# Mutating a helical minibinder against DnaA

The starting design is a 91-residue minibinder with three helices and many charged side chains. It has no well-defined position on its target, the chromosomal replication initiator protein DnaA from Paramagnetospirillum marisnigri. All structures and binding changes described here are computer predictions, not laboratory measurements.

Target sequence: MPYVRARWSAMLVLRQVGGLALVRIAMLLRRRDHTTILNGIRRAEVHMRADPDYRDAVERVRQVALAAKFGRQP

Starting binder: SKSKKEKEAEEALEEAKNLQKLLKEIKKDKKKGKKKKDIEEDKDDIRLGLDVGGAVVLLIKENGDPDDADAVEAMEDALDAMEDAFDEIFA

Modelled complex:
Amino acid sequence: MPYVRARWSAMLVLRQVGGLALVRIAMLLRRRDHTTILNGIRRAEVHMRADPDYRDAVERVRQVALAAKFGRQP
Amino acid sequence: SKSKKEKEAEEALEEAKNLQKLLKEIKKDKKKGKKKKDIEEDKDDIRLGLDVGGAVVLLIKENGDPDDADAVEAMEDALDAMEDAFDEIFA
């Protein structure tokens, strides 16, 4: 998976699972402004619709995030 | 001009420096007596960011081009440094 698409997946998952505001995600990734985060999320969503392998990769990141936030669920 | 790999490695290093700076700011806020709820929110957000970052690095390594190896190593080093800083602040 290309490095840049992998970083877009982090932005998307932090937004969707973490519920973090775009400004907060920008602070965590130390981007200059939150518009980079918004564009990354949009790019991730486009690629998830078009590329099943990318969708599966994002789902793996999502599962890590869910485990970290909520712990294991039966 | 710089290659794509050099740009990606520089971005990963910049992210690590910026995240360390954020952790230092949280440590400073903790000494100033910031509300416990606000500190716990910051801790949870940072913990999640670190876990997600680790998962992303693993995905890049699994599918990574050998040309991305320097960027991956820089990201791994950055994540290790951030894990150490996190443990220092919230241990």

Each round mutates the parent, meaning the best design so far, and is compared with it. Mutations are always in the binder.

## Round 1: E25R, D45Q and L59Q

Glu25 in helix 1 reverses its charge, while Asp45 and Leu59 in helix 2 become glutamine. None has a reliable target partner. The variant ranks worse and is dropped. Its placement is also uncertain, so contacts cannot explain why.

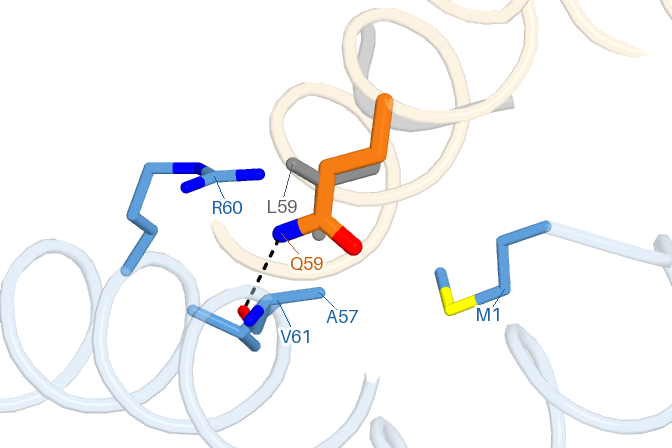
L59Q is shown near target Ala57, Arg60 and Val61, with the old side chain gray, the new one orange and target residues blue. Dashes in these pictures mark polar contacts in a single prediction; some don't hold up in repeat predictions, and the text doesn't count them.

## Round 2: L19H, K21I and D42K

Leu19 and Lys21 lie in helix 1 and Asp42 in helix 2, all without defined contacts. The predicted effect is roughly neutral, and the parent stays. His19 packs against target Leu28 and hydrogen-bonds to its backbone, Ile21 rests on target Arg30, and Lys42 grazes target Arg24. Plausible contacts alone evidently do not ensure a better ranking.

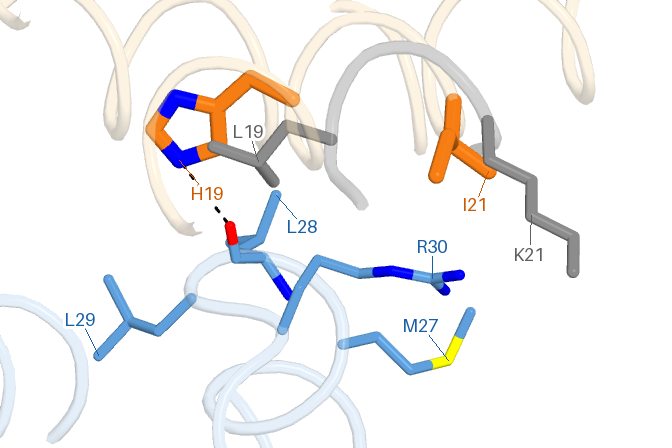
L19H and K21I appear beside target Met27, Leu28, Leu29 and Arg30.

## Round 3: D42N, D45H and L48W

Helix 2 gives up two acids and trades a leucine for bulky tryptophan, all at positions without established partners. This is expected to reduce affinity, and the mutations are discarded. The variant finds no settled position, leaving the cause open.

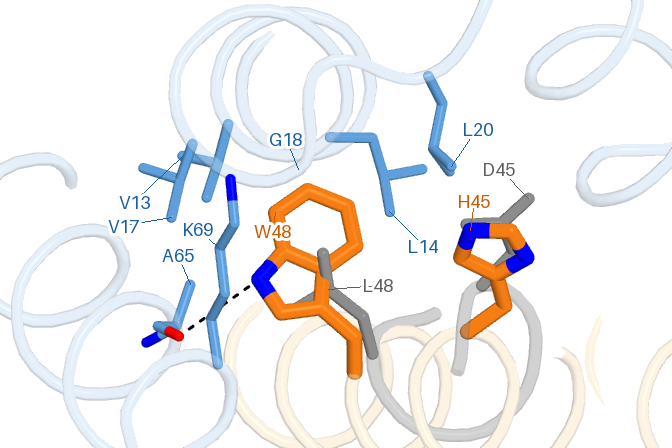
L48W and D45H are drawn with target Leu14, Val17, Leu20 and Ala65.

## Round 4: V56I and I60F

Two hydrophobic residues in helix 2 grow larger, and neither has dependable contacts beforehand. The pair ranks worse, so the parent is unchanged. There is again no reliable interface from which to infer a reason.

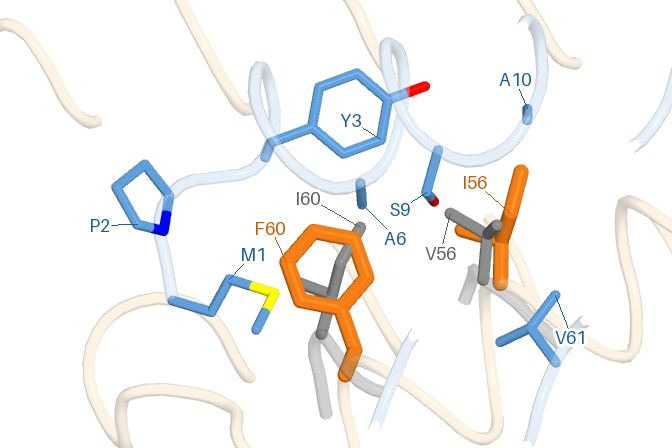
V56I and I60F are shown near target Tyr3, Ala6, Ala10 and Val61.

## Round 5: E8K, L19E and I46E

Glu8 in helix 1 turns positive, while Leu19 in the same helix and Ile46 in helix 2 turn acidic. Their original contacts are undefined. The predicted effect is negative, and nothing is kept. Losing hydrophobic surface may be costly, but the variant's placement is too uncertain to say.

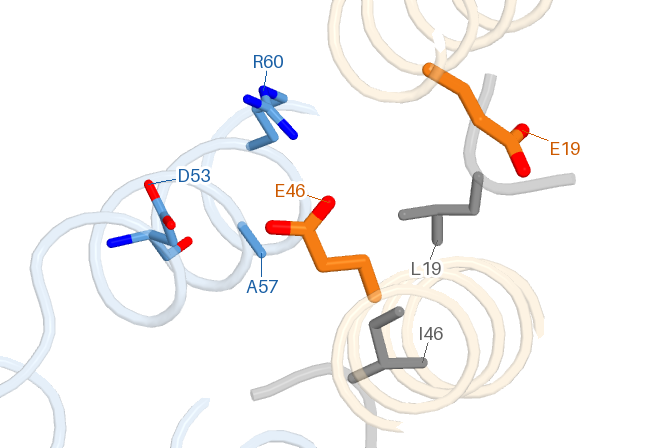
L19E and I46E appear with target Asp53, Ala57 and Arg60, with the old binder overlaid on the new pose.

## Round 6: E8G, E15D and I60F

In helix 1, Glu8 loses its side chain and Glu15 shortens, while Ile60 in helix 2 becomes aromatic. None starts with a clear partner. The variant is expected to be a stronger binder and becomes the parent.

All three new residues meet target Tyr3: Gly8 brushes it, Phe60 packs against it, and Asp15 both packs and hydrogen-bonds with it. Asp15 also forms salt bridges, pairings of opposite charges, with target Arg7 and Arg31. This network may fix the binder's orientation, though no single mutation can take the credit.

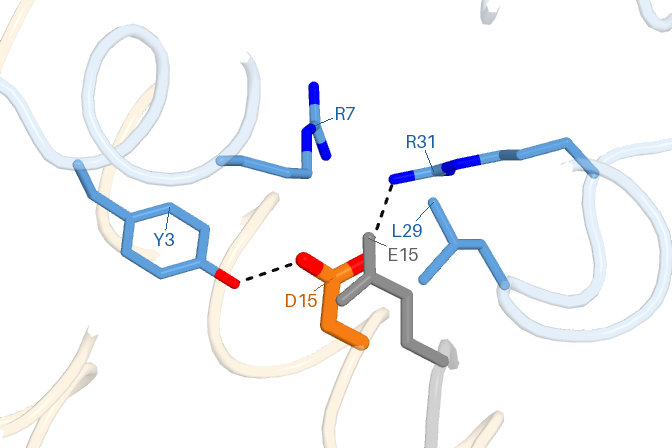
E15D is shown among target Tyr3, Arg7, Leu29 and Arg31.

## Round 7: G8Y, R47D and D65V

Gly8 lightly touches target Tyr3, loop residue Asp65 grazes target Met1, and Arg47 in helix 2 has no consistent partner. The mutations are predicted to destabilize the complex greatly and are dropped. The binder loses its defined position, perhaps because tyrosine needs more room than position 8 offers.

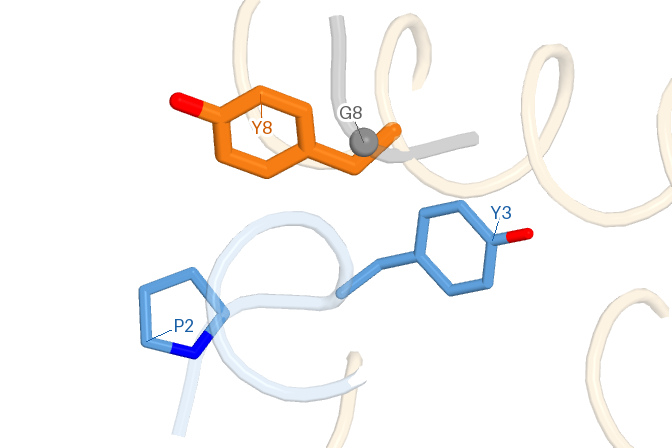
G8Y is drawn beside target Pro2 and Tyr3.

## Round 8: E11K, N18E and R47Q

In helix 1, Glu11 lies against target Tyr3 and Arg7, forming a salt bridge with the latter, and Asn18 rests on target Arg30. Arg47 makes no lasting contact. The variant ranks far worse and is rejected. It cannot be placed reliably, and repulsion between Lys11 and target Arg7 is one plausible cause.

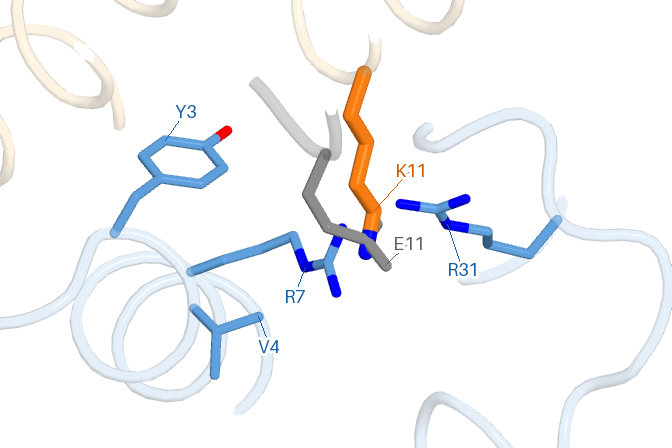
E11K appears near target Tyr3, Arg7 and Arg31, with the variant overlaid on the parent's pose.

## Round 9: A55V, L59Y and G64W

In helix 2, Ala55 fits against target Val61 and Val64, and Leu59 against target Ala57, Arg60 and Val61. Loop residue Gly64 skims target Met1. Enlarging all three is expected to reduce affinity, so the parent stays. No clear binding orientation survives, suggesting that the extra bulk crowds the interface.

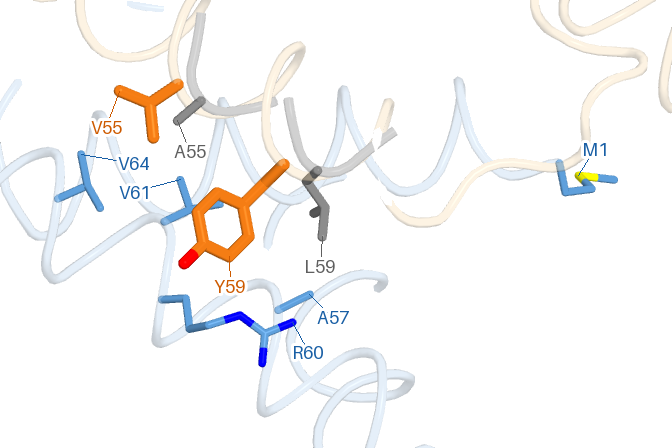
L59Y and A55V are shown with target Ala57, Arg60, Val61 and Val64.

## Round 10: N63D and V72I

Asn63, at the end of helix 2, shares a backbone-to-backbone hydrogen bond with target Met1. Val72 in helix 3 just reaches target Tyr3. The predicted effect is positive, and both mutations are carried forward.

Asp63 packs against target Met1 and hydrogen-bonds to its backbone, while Ile72 has no steady partner. Binder Leu59 gains a backbone hydrogen bond to target Met1, Val52 meets target Ala65, and Val56 exchanges target Val61 for Tyr3. A better fit around the start of the target chain may explain the gain.

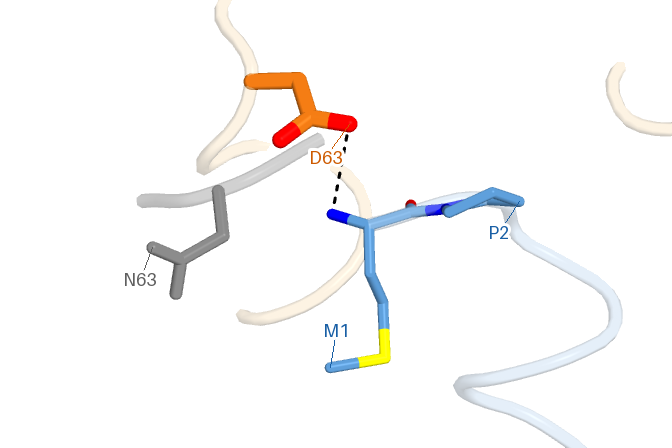
N63D is drawn with target Met1 and Pro2, with the old binder overlaid on the new pose.

## Round 11: E11D and D68L

Glu11 touches target Tyr3 and pairs with target Arg7, whereas Asp68 in helix 3 has no regular contact. The variant is expected to be a much weaker binder and is discarded. Its position becomes uncertain. The shorter Asp11 may struggle to reach Arg7, but its effect cannot be separated from that of Leu68.

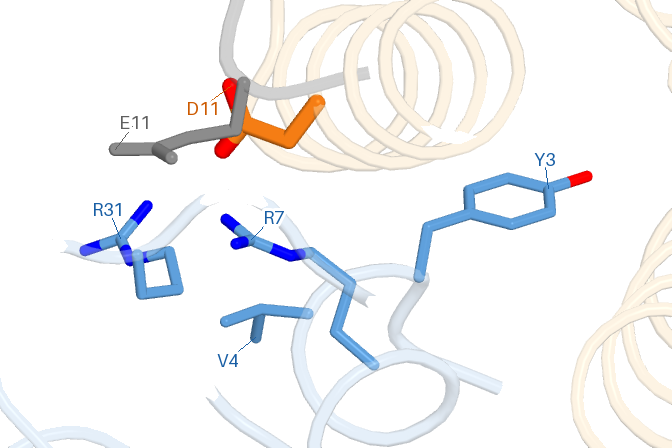
E11D is shown near target Tyr3, Val4, Arg7 and Arg31.

## Round 12: E11D, D44E and G54N

Glu11, still against target Tyr3 and Arg7, shortens again, now alongside mutations at two helix 2 positions without steady contacts. The variant ranks worse, and the parent stays. Asp11 keeps Tyr3 but loses the Arg7 salt bridge, Glu44 and Asn54 gain no partners, and packing shifts elsewhere. This supports the idea that length matters at position 11.

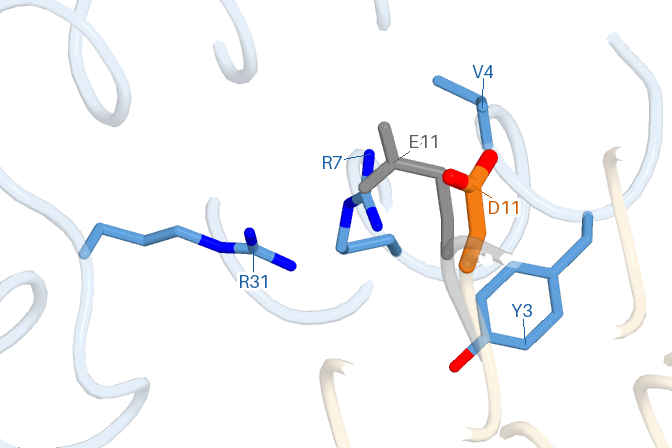
This variant's E11D appears with target Tyr3, Val4, Arg7 and Arg31.

## Round 13: V56I, D68L and M82A

Val56 packs against target Tyr3, Ala6 and Ala10, while Asp68 and Met82 in helix 3 lack consistent partners. The combination is predicted to stabilize the complex greatly and becomes the parent.

Ile56 spans target Ala6 and Val61, Leu68 rests on target Tyr3, and Ala82 makes no steady contact. Helix 1 also adjusts. Glu11 leaves Tyr3 and swaps its salt bridge with target Arg7 for a backbone hydrogen bond, binder Glu14 takes up that charge pairing, and Asp15 meets target Leu29.

Better hydrophobic packing is a reasonable explanation. Yet V56I and D68L each appear earlier in a variant that ranks worse, so a combination's result is no verdict on its members.

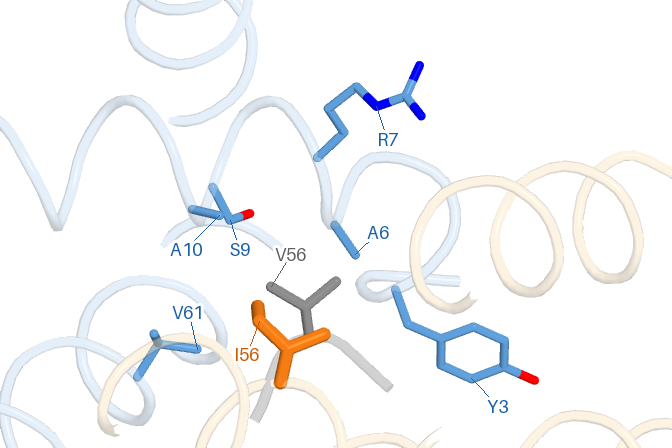
V56I is shown among target Tyr3, Ala6, Ala10 and Val61.

## Round 14: E25Q, D51I and L68M

Glu25 forms a salt bridge with target Arg30. Asp51 in helix 2 forms another with target Arg72 and lies against target Ala65 and Ala68, while Leu68 contacts target Tyr3. The predicted effect is strongly negative, and the variant is dropped. It has no reliable placement, possibly because two charge anchors disappear together.

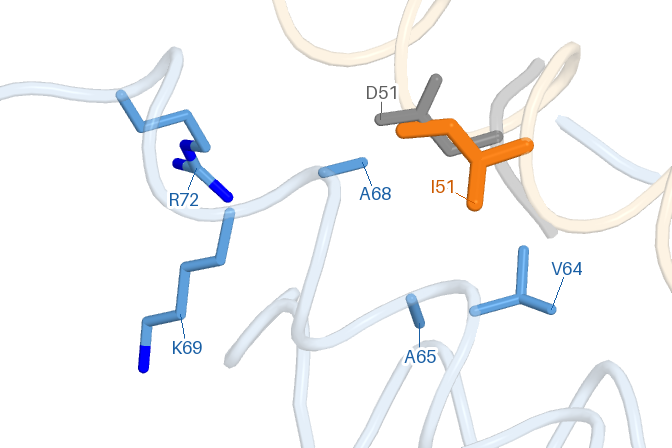
D51I is drawn near target Ala65, Ala68, Lys69 and Arg72.

## Round 15: K5R, L19V and E25R

Along helix 1, Lys5 rests on target Met1, Leu19 grazes target Leu28, and Glu25 pairs with target Arg30. The mutations are expected to reduce affinity sharply and are not kept. Arg5 only brushes target Val4, Val19 still grazes Leu28, and Arg25 brings positive charge close to Arg30. That repulsion and the lost Met1 packing may outweigh contacts gained elsewhere.

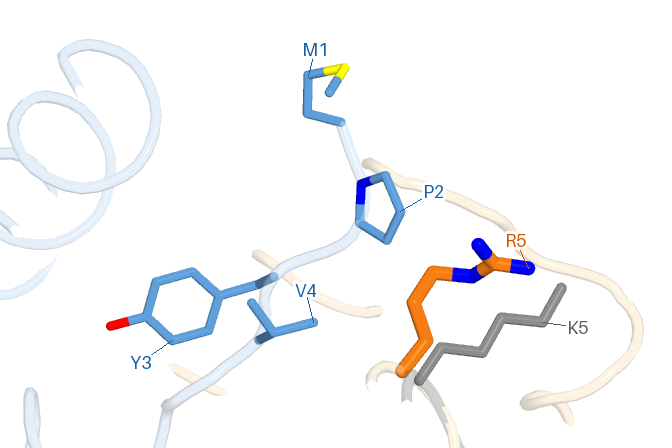
K5R appears beside target Met1, Pro2, Tyr3 and Val4.

## Round 16: D15H, I46N and D65L

Asp15 pairs with target Arg7 and touches target Leu29, Ile46 packs against target Leu28, and Asp65 skims target Met1 and Tyr3. The variant ranks far worse, so the parent stays. The binding orientation is no longer clear. Removing a salt bridge while making a hydrophobic contact polar could account for this.

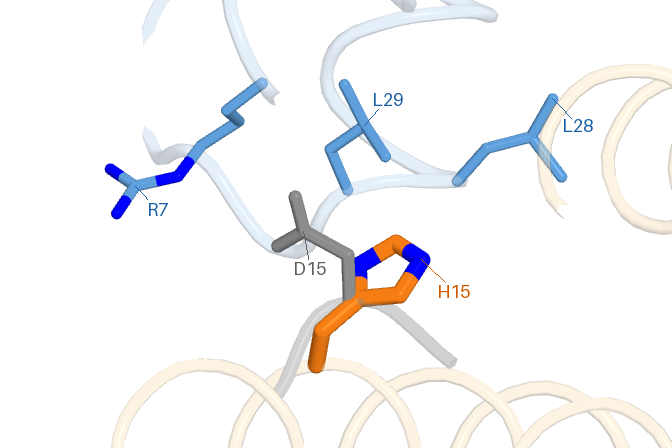
D15H is shown with target Arg7, Leu28 and Leu29.

## Round 17: G8E, D51A and V52I

Gly8 lightly touches target Tyr3 and Val4, Asp51 engages target Ala65, Ala68 and Arg72, and Val52 sits on target Ala10 and Leu14. The variant is expected to be a far weaker binder and is rejected.

Glu8 packs against target Tyr3 and Arg5 and hydrogen-bonds to the latter's backbone, while Ile52 adds target Val13, Val61 and Ala65. Ala51, however, only grazes target Val64 and Ala68, and Ile56 loses Val61. The added packing apparently cannot make up for losses that include the Arg72 salt bridge.

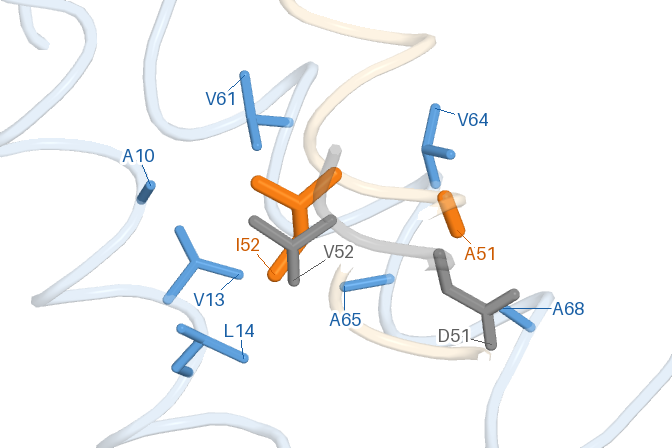
V52I and D51A are drawn among target Ala10, Val13, Leu14, Ala65 and Ala68.

## Round 18: D51E and F60Y

Asp51 lies against target Ala65 and Ala68 and pairs with target Arg72, while Phe60 covers target Tyr3 and Ala6. These conservative mutations are predicted to destabilize the complex and are dropped. Tyr60 retains the packing and adds a hydrogen bond to the Tyr3 backbone, but Glu51 keeps only Ala68. The salt bridge may therefore depend on aspartate's geometry as well as its charge.

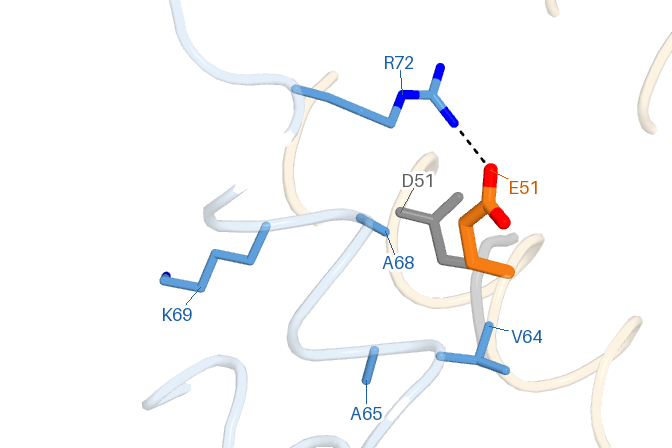
D51E is shown near target Ala65, Ala68, Lys69 and Arg72.

## The resulting design

The best design comes from round 13 and carries E8G, E15D, V56I, I60F, N63D, D68L, V72I and M82A. It ranks far better than the start and has a confidently predicted interface.

Final binder: SKSKKEKGAEEALEDAKNLQKLLKEIKKDKKKGKKKKDIEEDKDDIRLGLDVGGAIVLLFKEDGDPDLADAIEAMEDALDAAEDAFDEIFA

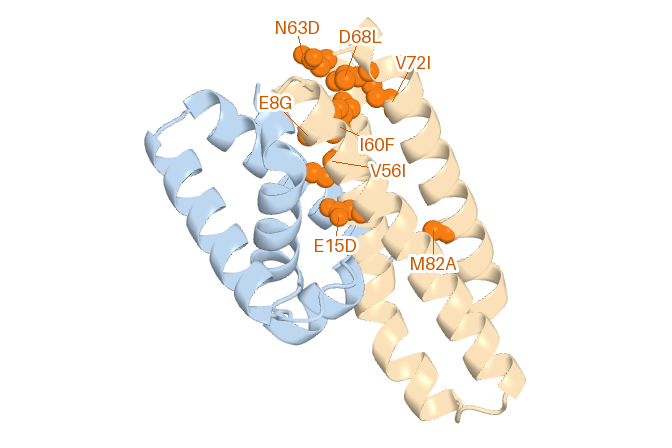
The whole final complex shows the target in pale blue and the binder in pale orange, with side chains that differ from the start as orange spheres.

## What this target wants from a binder

The predictions favor a hydrophobic face bordered by acids that meet the target's arginines. Binder Glu14 and Asp15 pair with target Arg7, Glu25 with Arg30, Asp42 and Asp45 with Arg24, Asp51 with Arg72, and Glu62 with Arg60. Length appears to matter, with glutamate preferred at binder position 11 and aspartate at 51.

On helix 2, binder Leu48, Val52, Ala55, Ile56 and Leu59 supply aliphatic side chains for the target surface formed by Ala6, Ala10, Leu14, Val17, Val61 and Val64. Binder Leu22 and Ile46 cover target Leu28. Target Tyr3 is met by aromatic Phe60, hydrophobic Leu68 and a hydrogen bond from Asp63, with little Gly8 alongside.

The predictions disfavor removing or reversing the charges at binder positions 11, 15, 25 and 51, making position 46 polar, and adding bulk at 8, 55 or 59. Because every round combines mutations, each of these preferences remains an inference.